# Fitting a minibinder to an Rrf2 family regulator

How does a small helical protein grip a surface rich in arginine? Each arginine offers a charged tip, a hydrocarbon stem and a backbone, and each part calls for a different partner. The target, an Rrf2 family transcriptional regulator, mixes such residues with acidic and nonpolar ones.

Target sequence: MRLTAYTNYALRTLMFCALHPGQLVRMEDVSDAYGISRAHLLKAARQLGQLGYLENVRGRSGGVRLGRTPDEIVIGEVVRHTEGDLELVECFNPESNTCPLIGVCKLSVLFRAGLKAFFAELDKVTLADMIADGPVLIERLMANQATQQAMQSAGHD

Starting binder, 66 residues: NELKEKLAELYELIKNYDSDVSGEIEYLYMDILDMIENMEDEDKEEYEKMLEELGEMYEEAVKANQ

A model of the two together, with the target as the first chain:
């Protein structure tokens, strides 16, 4: 099973915003910290805004900030929104399924139980829990940003 | 039309990039994304390509100012 890169960008954006409480964040800042394309981050930020996880503020001093408190943002809920349908196997979708064992297959039951267990773990955790070690996380992001900038300077005239 | 006007505005902001306008660039970029998502499928591809090119210009402008 593989979550999409889009879900990863969304979660990283939320964590970055949570680590900078009371501040407007730009995708330029997130990109500098993580080394992710600004265009990809802007797509994620737009969806997070539509879902109410982020608030967009217009203007020269604008940016995004959390639209909810970190303890109100459940990780499993975010992943459900950003992944859409998680059709791990063909038989999860009855309209496109070609397996003749549908309805009696023990393997299908096992896969559904696994997916349920995956989200049960994610549903126990909030964004606040993910950033509980905030100073450590900020230090790692600052160190990564310095490495990225050093690599860019080495490649520029 | 309104979408073309916003694309032209985005182009000018990126062409004259300054870190002080990055918030305006990003807001407008996301606003244009919303407009494209709500339009007829047959028209989307042209505008998606234009926005993608502007996104690449934004990346280059930021790099040149670091």
């Amino acid at each position: 099973m593989r979550l999409t890169a889009y879900t990863n960008y969304a979660l990283r954006t939320l964590m970055f915003c949570a680590l900078h409480p009371g501040q407007l964040v730009r995708m330029e800042d997130v990109s500098d910290a993580y080394g992710i394309s600004r265009a990809h981050l802007l797509k994620a930020a737009r969806q997070l805004g539509q879902l109410g996880y982020l608030e967009n503020v217009r203007g020269r001093s604008g940016g995004v900030r959390l639209g909810r408190t970190p303890d109100e943002i459940v990780i499993g809920e975010v992943v459900r929104h950003t992944e859409g349908d998680l059709e791990l196997v063909e038989c999860f979708n009855p309209e496109s399924n070609t397996c003749p064992l549908i309805g009696v297959c023990k393997l299908s039951v096992l896969f559904r139980a696994g997916l349920k267990a995956f989200f049960a773990e994610l549903d126990k955790v909030t964004l606040a829990d993910m950033i509980a070690d905030g100073p450590v996380l900020i230090e790692r992001l600052m160190a990564n940003q310095a490495t990225q900038q050093a690599m860019q300077s080495a490649g520029h005239d | 039309n309104e979408l073309k006007e916003k694309l032209a505005e985005l182009y000018e902001l990126i062409k004259n990039y300054d870190s002080d306008v990055s918030g305006e660039i990003e807001y407008l970029y996301m606003d244009i994304l919303d407009m494209i998502e709500n339009m007829e499928d047959e028209d989307k591809e042209e505008y998606e390509k234009m926005l993608e090119e502007l996104g690449e210009m934004y990346e280059e402008a930021v790099k040149a100012n670091q």

All structures and binding outcomes here come from prediction, and none is measured. Each mutant is built from and compared with the parent, the best design so far. Residues belong to the binder unless identified as the target's.

## Tyr58→Lys and Lys63→Leu

In helix 3, Tyr58 rests against target Arg38 and Lys63 grazes target Gln152. What is the expected outcome of replacing both?

Probably much weaker binding. Leu63 finds no steady partner, and Lys58 puts a positive charge beside target Arg38, plausibly exchanging packing for repulsion.

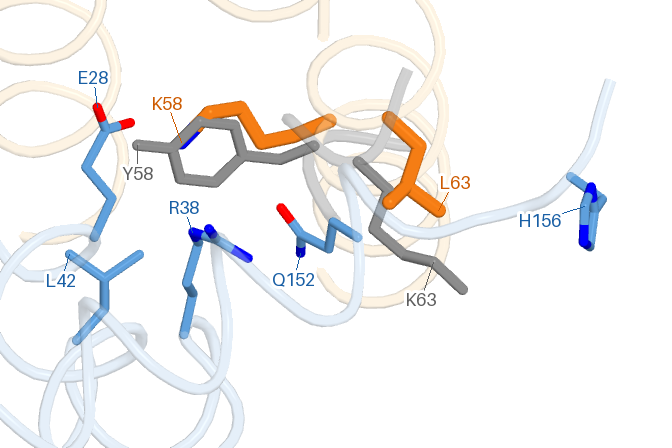
Tyr58→Lys and Lys63→Leu, with old side chains gray, new ones orange, and target residues including Arg38 and Gln152 blue. Dashes in these pictures mark polar contacts in a single prediction; the text counts only contacts that most of the models share.

## Ser19→Lys and Val21→Gly

In the loop before helix 2, Ser19 makes a backbone hydrogen bond to target Arg26, and Val21 brushes target Arg60. Are these replacements tolerated?

Yes, and predicted affinity improves, making this the parent. Lys19 keeps the bond, Asp20 adds another to target Arg26, and Asp18 forms a salt bridge with target Arg60. Glycine may let the loop settle, although neither replacement is tested alone.

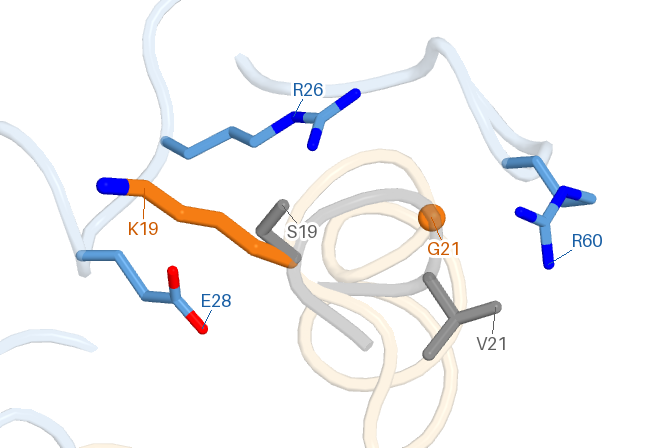
Ser19→Lys and Val21→Gly beside target Arg26, Glu28 and Arg60.

## Ser22→Thr and Leu33→Phe

In helix 2, Ser22 hydrogen-bonds to target Arg26, while Leu33 lies against target Lys43 and Arg46. Does enlarging both weaken or strengthen binding?

Predicted binding weakens greatly. Both positions keep their partners, but Lys19 and Tyr58 lose hydrogen bonds, so the added bulk may shift the helix.

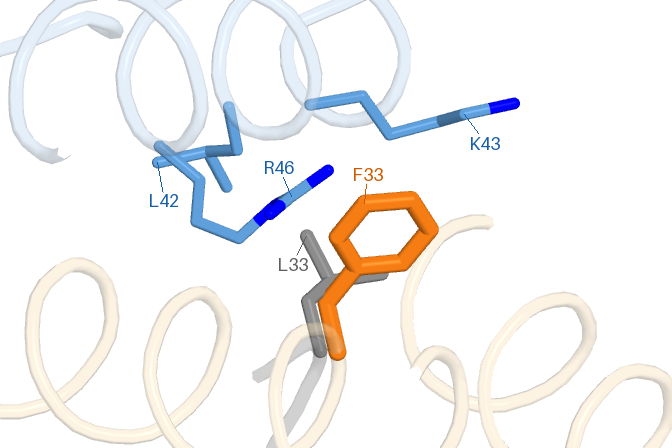
Leu33→Phe with target Leu42, Lys43 and Arg46.

## Asp18→Pro and Gly21→Ile

Asp18 pairs with target Arg60, and Gly21 skims target Arg26 and Arg60. Does binding survive these loop replacements intact?

No, it is predicted to fall sharply. Ile21 packs against target Arg60 and Asp20 takes over the salt bridge, but both backbone bonds to target Arg26 disappear. The stiffer residues probably reshape the loop.

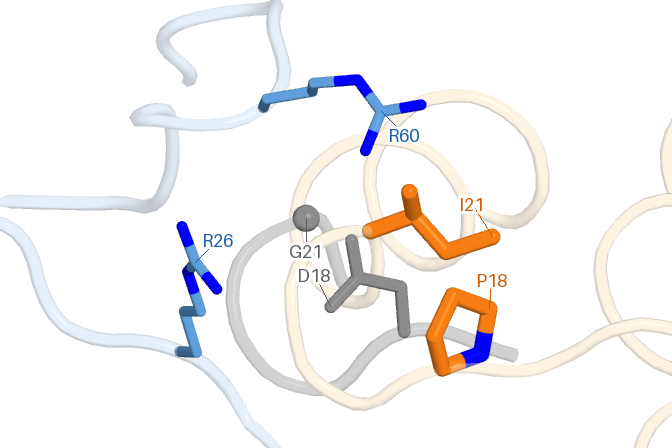
Asp18→Pro and Gly21→Ile near target Arg26 and Arg60.

## Asp18→Trp and Glu26→Met

Asp18 bridges to target Arg60. Glu26, in helix 2, packs against target Arg26, Met27 and Leu42 and hydrogen-bonds to the backbone of target Met27 and Glu28. What should removing both acids do?

Probably diminish binding greatly. Trp18 has no steady contact, and Met26 packs without the hydrogen bonds. Nonpolar contact apparently cannot repay the lost polar interactions.

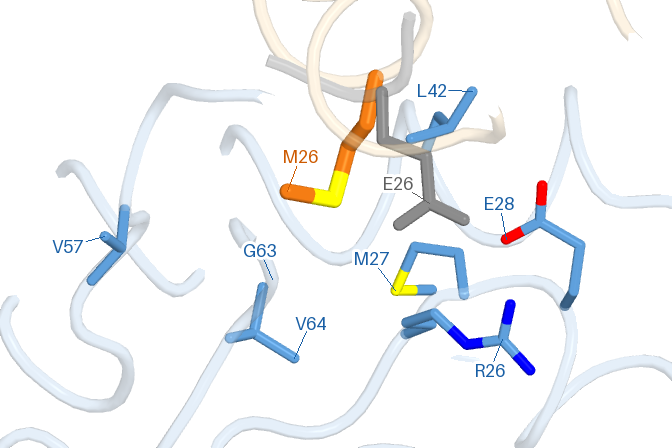
Glu26→Met among target Met27, Glu28, Leu42 and Val64.

## Gly23→Thr and Asp34→His

In helix 2, Gly23 lightly touches target Arg26 and the target loop around Gly59. Asp34 forms a salt bridge with target Arg46 and a hydrogen bond with target Gln50. Are the replacements tolerated?

No, predicted affinity drops. Thr23 bonds to the target loop's backbone, but Glu24 loses its backbone bond there, and His34 scarcely reaches either partner. Either replacement could be responsible.

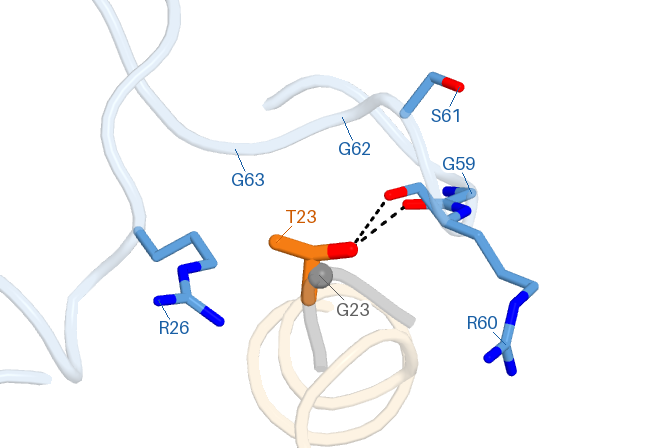
Gly23→Thr with target Arg26, Gly59, Arg60 and Gly62.

## Gly23→His

Gly23 only skims that target loop. Does histidine here, with no other replacement, weaken or strengthen binding?

It weakens modelled binding severely. His23 gains packing and bonds to the backbone of target Val57 and Gly63, yet Tyr17, Asp18 and Asp20 all lose contacts. Making room for the ring seems to displace the binder's loop.

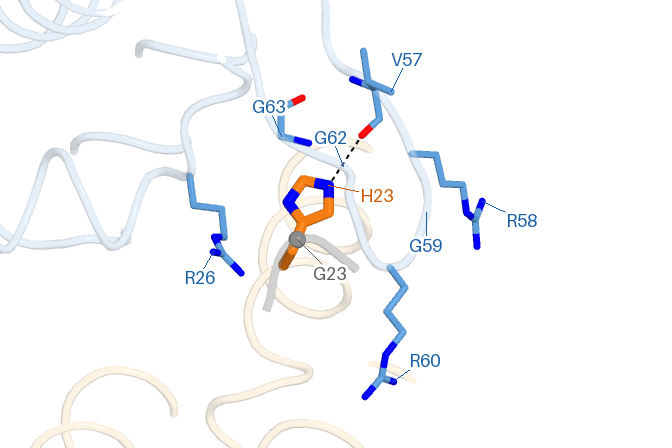
Gly23→His with target Arg26, Val57, Gly62 and Gly63.

## Lys19→Ala and Ser22→Val

Lys19, through the backbone, and Ser22 both hydrogen-bond to target Arg26. Does binding survive two nonpolar replacements?

Yes, predicted binding is about the same, and the parent stays. Val22 packs against target Arg26 and Glu28, perhaps offsetting the hydrogen bonds lost at positions 19, 20 and 22.

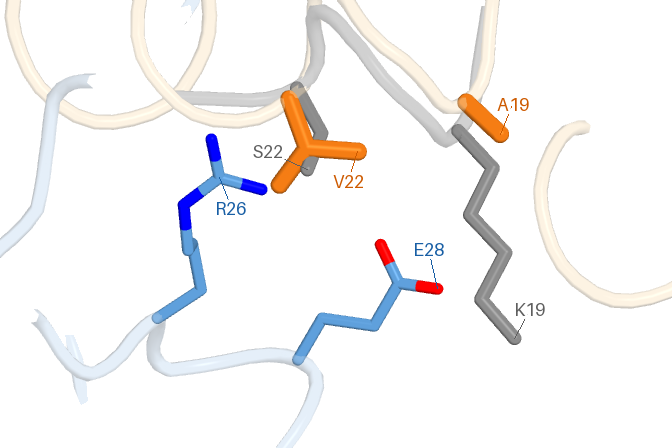
Lys19→Ala and Ser22→Val beside target Arg26 and Glu28.

## Tyr27→Ser and Tyr58→Lys

Tyr27 in helix 2 covers target Asn56, Val57 and Arg58, while Tyr58 contacts target Glu28 and Arg38. What is expected without these rings?

Probably diminished binding. Ser27 hydrogen-bonds to target Asn56, and Lys58 has no steady partner. That bond and a new salt bridge from Asp31 to target Arg58 seem poor substitutes for aromatic packing.

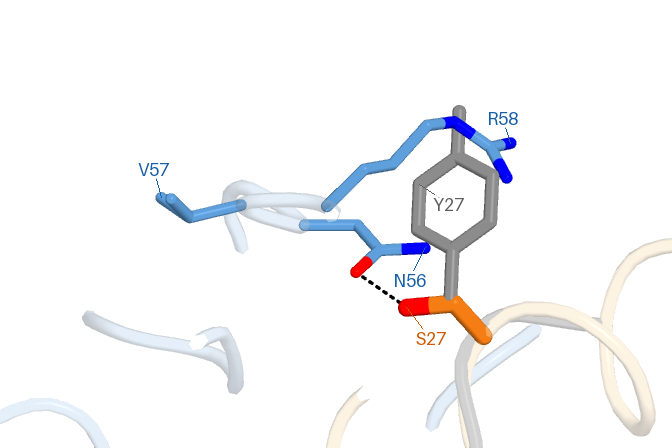
Tyr27→Ser with target Asn56, Val57 and Arg58.

## Asp20→Glu and Asp34→Thr

Asp20 makes a backbone bond to target Arg26, and Asp34 engages target Arg46 and Gln50. Can both be replaced without losing affinity?

Yes, computed affinity even improves, and this mutant becomes the parent. Glu20 keeps the backbone bond, Thr34 hydrogen-bonds to target Arg46, and Gly23 gains a backbone bond with target Arg60. Position 34 apparently needs no charge, though the credit cannot be divided.

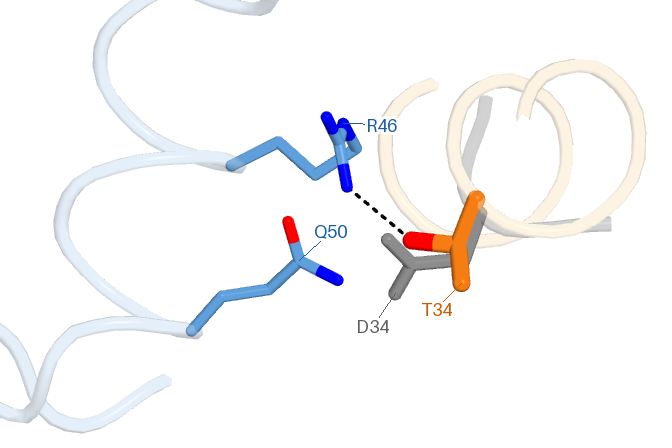
Asp34→Thr beside target Arg46 and Gln50.

## Glu37→Asp

Glu37 in helix 2 forms a salt bridge with target Arg46. Does shortening it weaken or strengthen binding?

Neither; the prediction holds steady and the parent stays. Asp37 keeps the bridge, presumably because the flexible arginine can reach either acid.

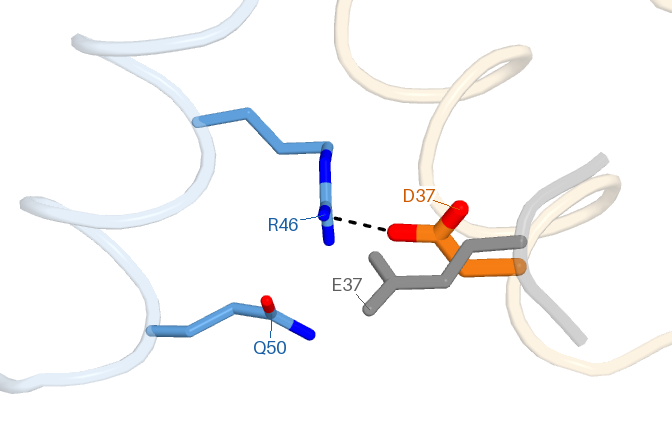
Glu37→Asp with target Arg46 and Gln50.

## Glu37→Asp and Glu52→Asp

Glu37 pairs with target Arg46, whereas Glu52 in helix 3 has no steady partner. Does binding survive shortening both?

Yes, it is predicted to remain essentially intact. Asp37 again holds the bridge, and Asp52 merely grazes target Lys43, suggesting a peripheral position. Neither is carried forward.

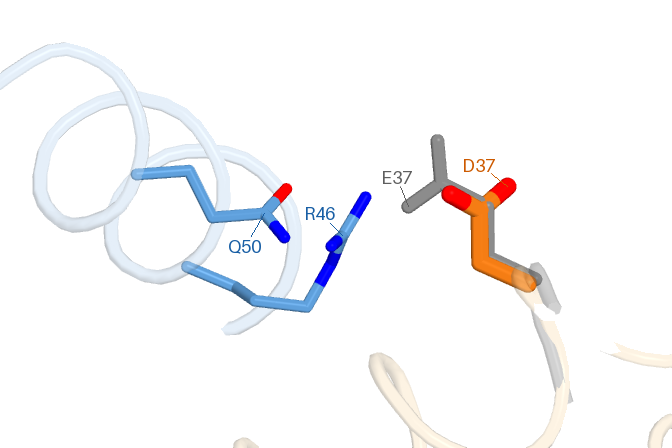
Glu37→Asp in the double mutant, near target Arg46 and Gln50.

## Thr34→Glu and Glu59→Asp

Thr34 hydrogen-bonds to target Arg46. Glu59 in helix 3 holds target Arg38 by packing, a salt bridge and a bond to its backbone. What outcome is expected?

Probably weaker binding. Glu34 hardly engages target Arg46 despite its opposite charge, and Asp59 retains only the salt bridge. Geometry seems to matter beyond charge alone.

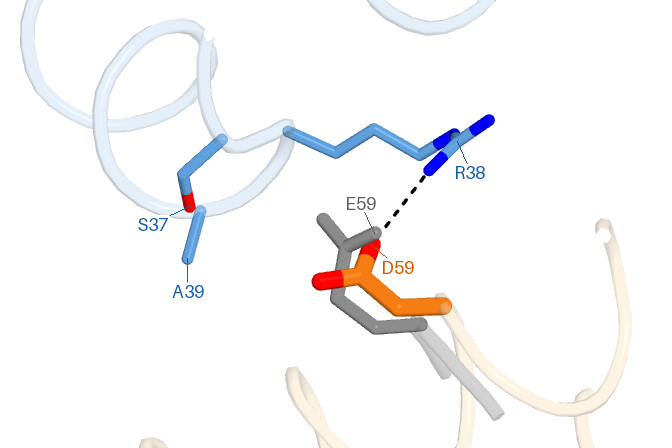
Glu59→Asp with target Ser37, Arg38 and Ala39.

## Glu26→His and Tyr27→Gly

Glu26 bonds to the backbone of target Met27 and Glu28, and Tyr27 lies across target residues 56 to 58. Are these replacements tolerated?

No, the predicted loss of affinity is large. His26 packs but lacks the backbone bonds, and Gly27 only brushes target Arg58. Two adjacent anchors are probably lost together.

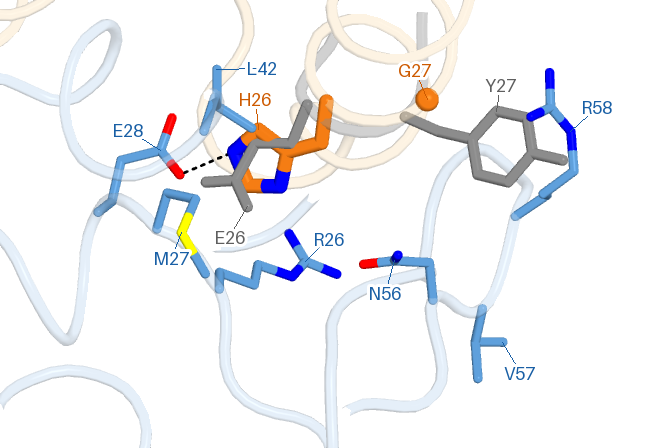
Glu26→His and Tyr27→Gly with target Met27, Glu28, Asn56 and Arg58.

## Val62→Ala

Val62 in helix 3 leans on target Arg38. Does trimming it weaken or strengthen binding?

It strengthens predicted binding, giving a new parent. Ala62 still meets target Arg38, while Tyr58 trades target Glu28 for target Leu42. The smaller side chain may let the ring find a more hydrophobic seat.

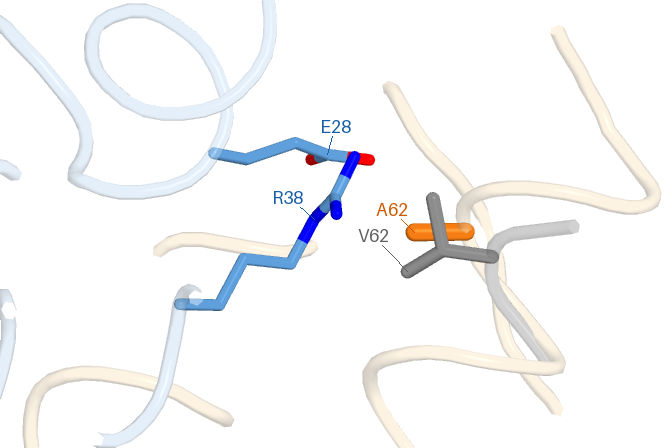
Val62→Ala beside target Glu28 and Arg38.

## Gly23→Ala and Gly55→Leu

Gly23 skims the target loop, and Gly55 in helix 3 grazes target Ala39. Does binding survive adding side chains here?

No, it is expected to weaken greatly. Ala23 packs against target Arg26 and Gly62, and Leu55 against target Ala39, but Glu24, Tyr58 and Ala62 lose contacts. The additions may act as wedges.

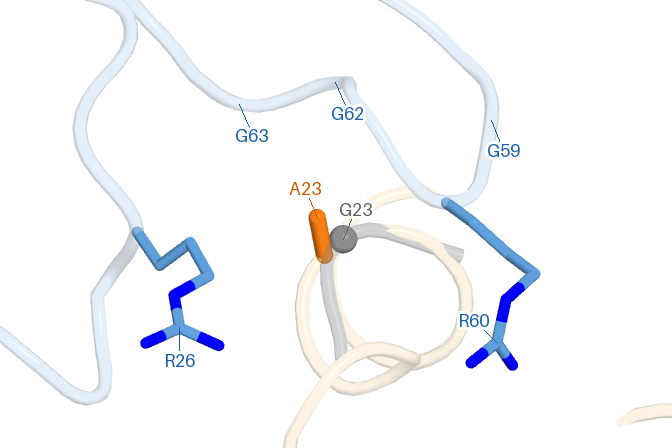
Gly23→Ala with target Arg26, Gly59 and Gly62.

## Glu59→Asp and Ala62→Val

Glu59 and Ala62 both contact target Arg38. What is expected from shortening the acid and restoring valine?

Probably diminished binding. Asp59 keeps only its salt bridge, Val62 touches target Glu28 and Arg38, and Tyr58 leaves target Leu42. Valine alone already ranks below alanine, so any added cost of aspartate is uncertain.

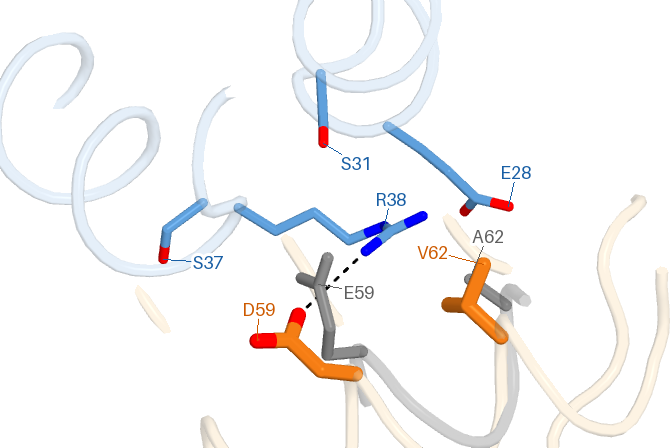
Glu59→Asp and Ala62→Val near target Glu28 and Arg38.

## Tyr17→Asp and Tyr27→Gly

Loop residue Tyr17 hydrogen-bonds to target Glu28, and Tyr27 covers target residues 56 to 58. Is losing both tolerated?

No, modelled affinity falls. Asp17 has no steady partner and Gly27 makes little contact. Asp31 again bridges to target Arg58, apparently without making up the loss.

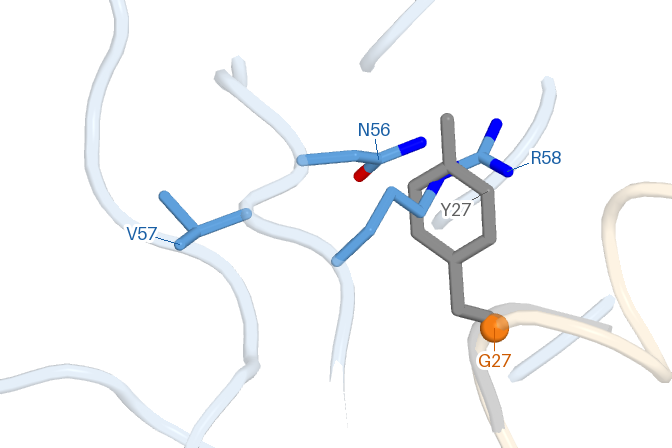
Tyr27→Gly with target Asn56, Val57 and Arg58.

## Lys4→Glu

Lys4 in helix 1 makes no lasting target contact. Does reversing its charge weaken or strengthen binding?

Neither, according to the prediction, and the parent stays. Glu4 also lacks a partner and is probably too distant to matter.

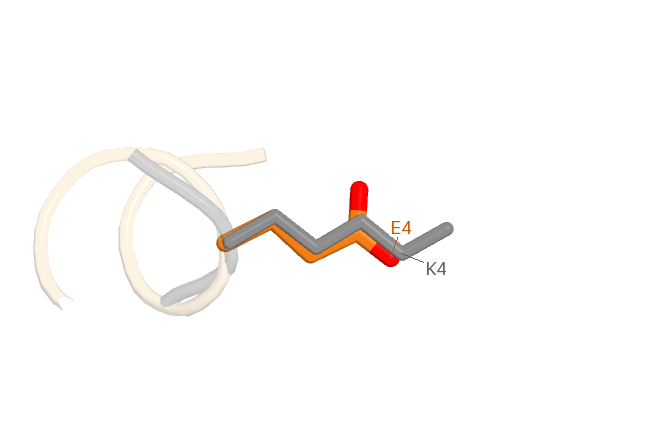
Lys4→Glu, with no target residue close enough to draw.

## What this target wants from a binder

The best design carries Ser19→Lys, Asp20→Glu, Val21→Gly, Asp34→Thr and Val62→Ala. It is predicted to bind far better than the start, with a confidently modelled interface.

Final sequence: NELKEKLAELYELIKNYDKEGSGEIEYLYMDILTMIENMEDEDKEEYEKMLEELGEMYEEAAKANQ

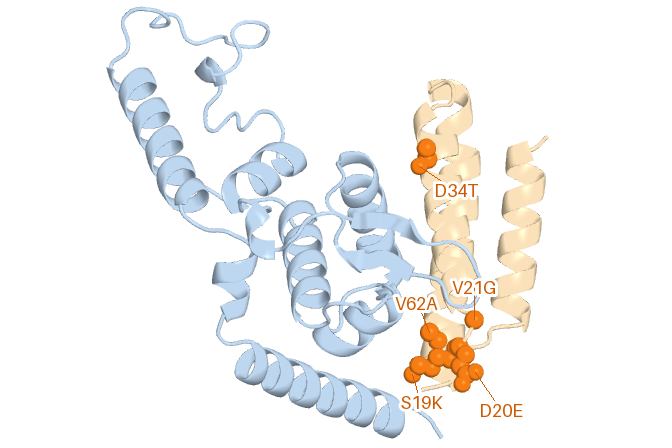
The final complex, with the target pale blue, the binder pale orange and side chains that differ from the start as orange spheres.

The predictions favor an interface built on helix 2: glutamate at 26 to bond with the target backbone, an aromatic ring at 27, and nonpolar packing from Tyr29, Met30 and Leu33 around target Leu42 and Arg46. That arginine is well served by threonine at 34 and either acid at 37. In helix 3, Tyr58, the long acid Glu59 and a small Ala62 suit target Arg38. The favored loop has glycine at 21, with Tyr17 and Asp18 reaching target Glu28 and Arg60.

The predictions disfavor side chains at 23, lysine at 58, a stiffened loop and the loss of interface tyrosines, although most of this evidence comes from paired replacements. Added bulk deserves particular caution, because the contacts it gains here often come at the expense of others.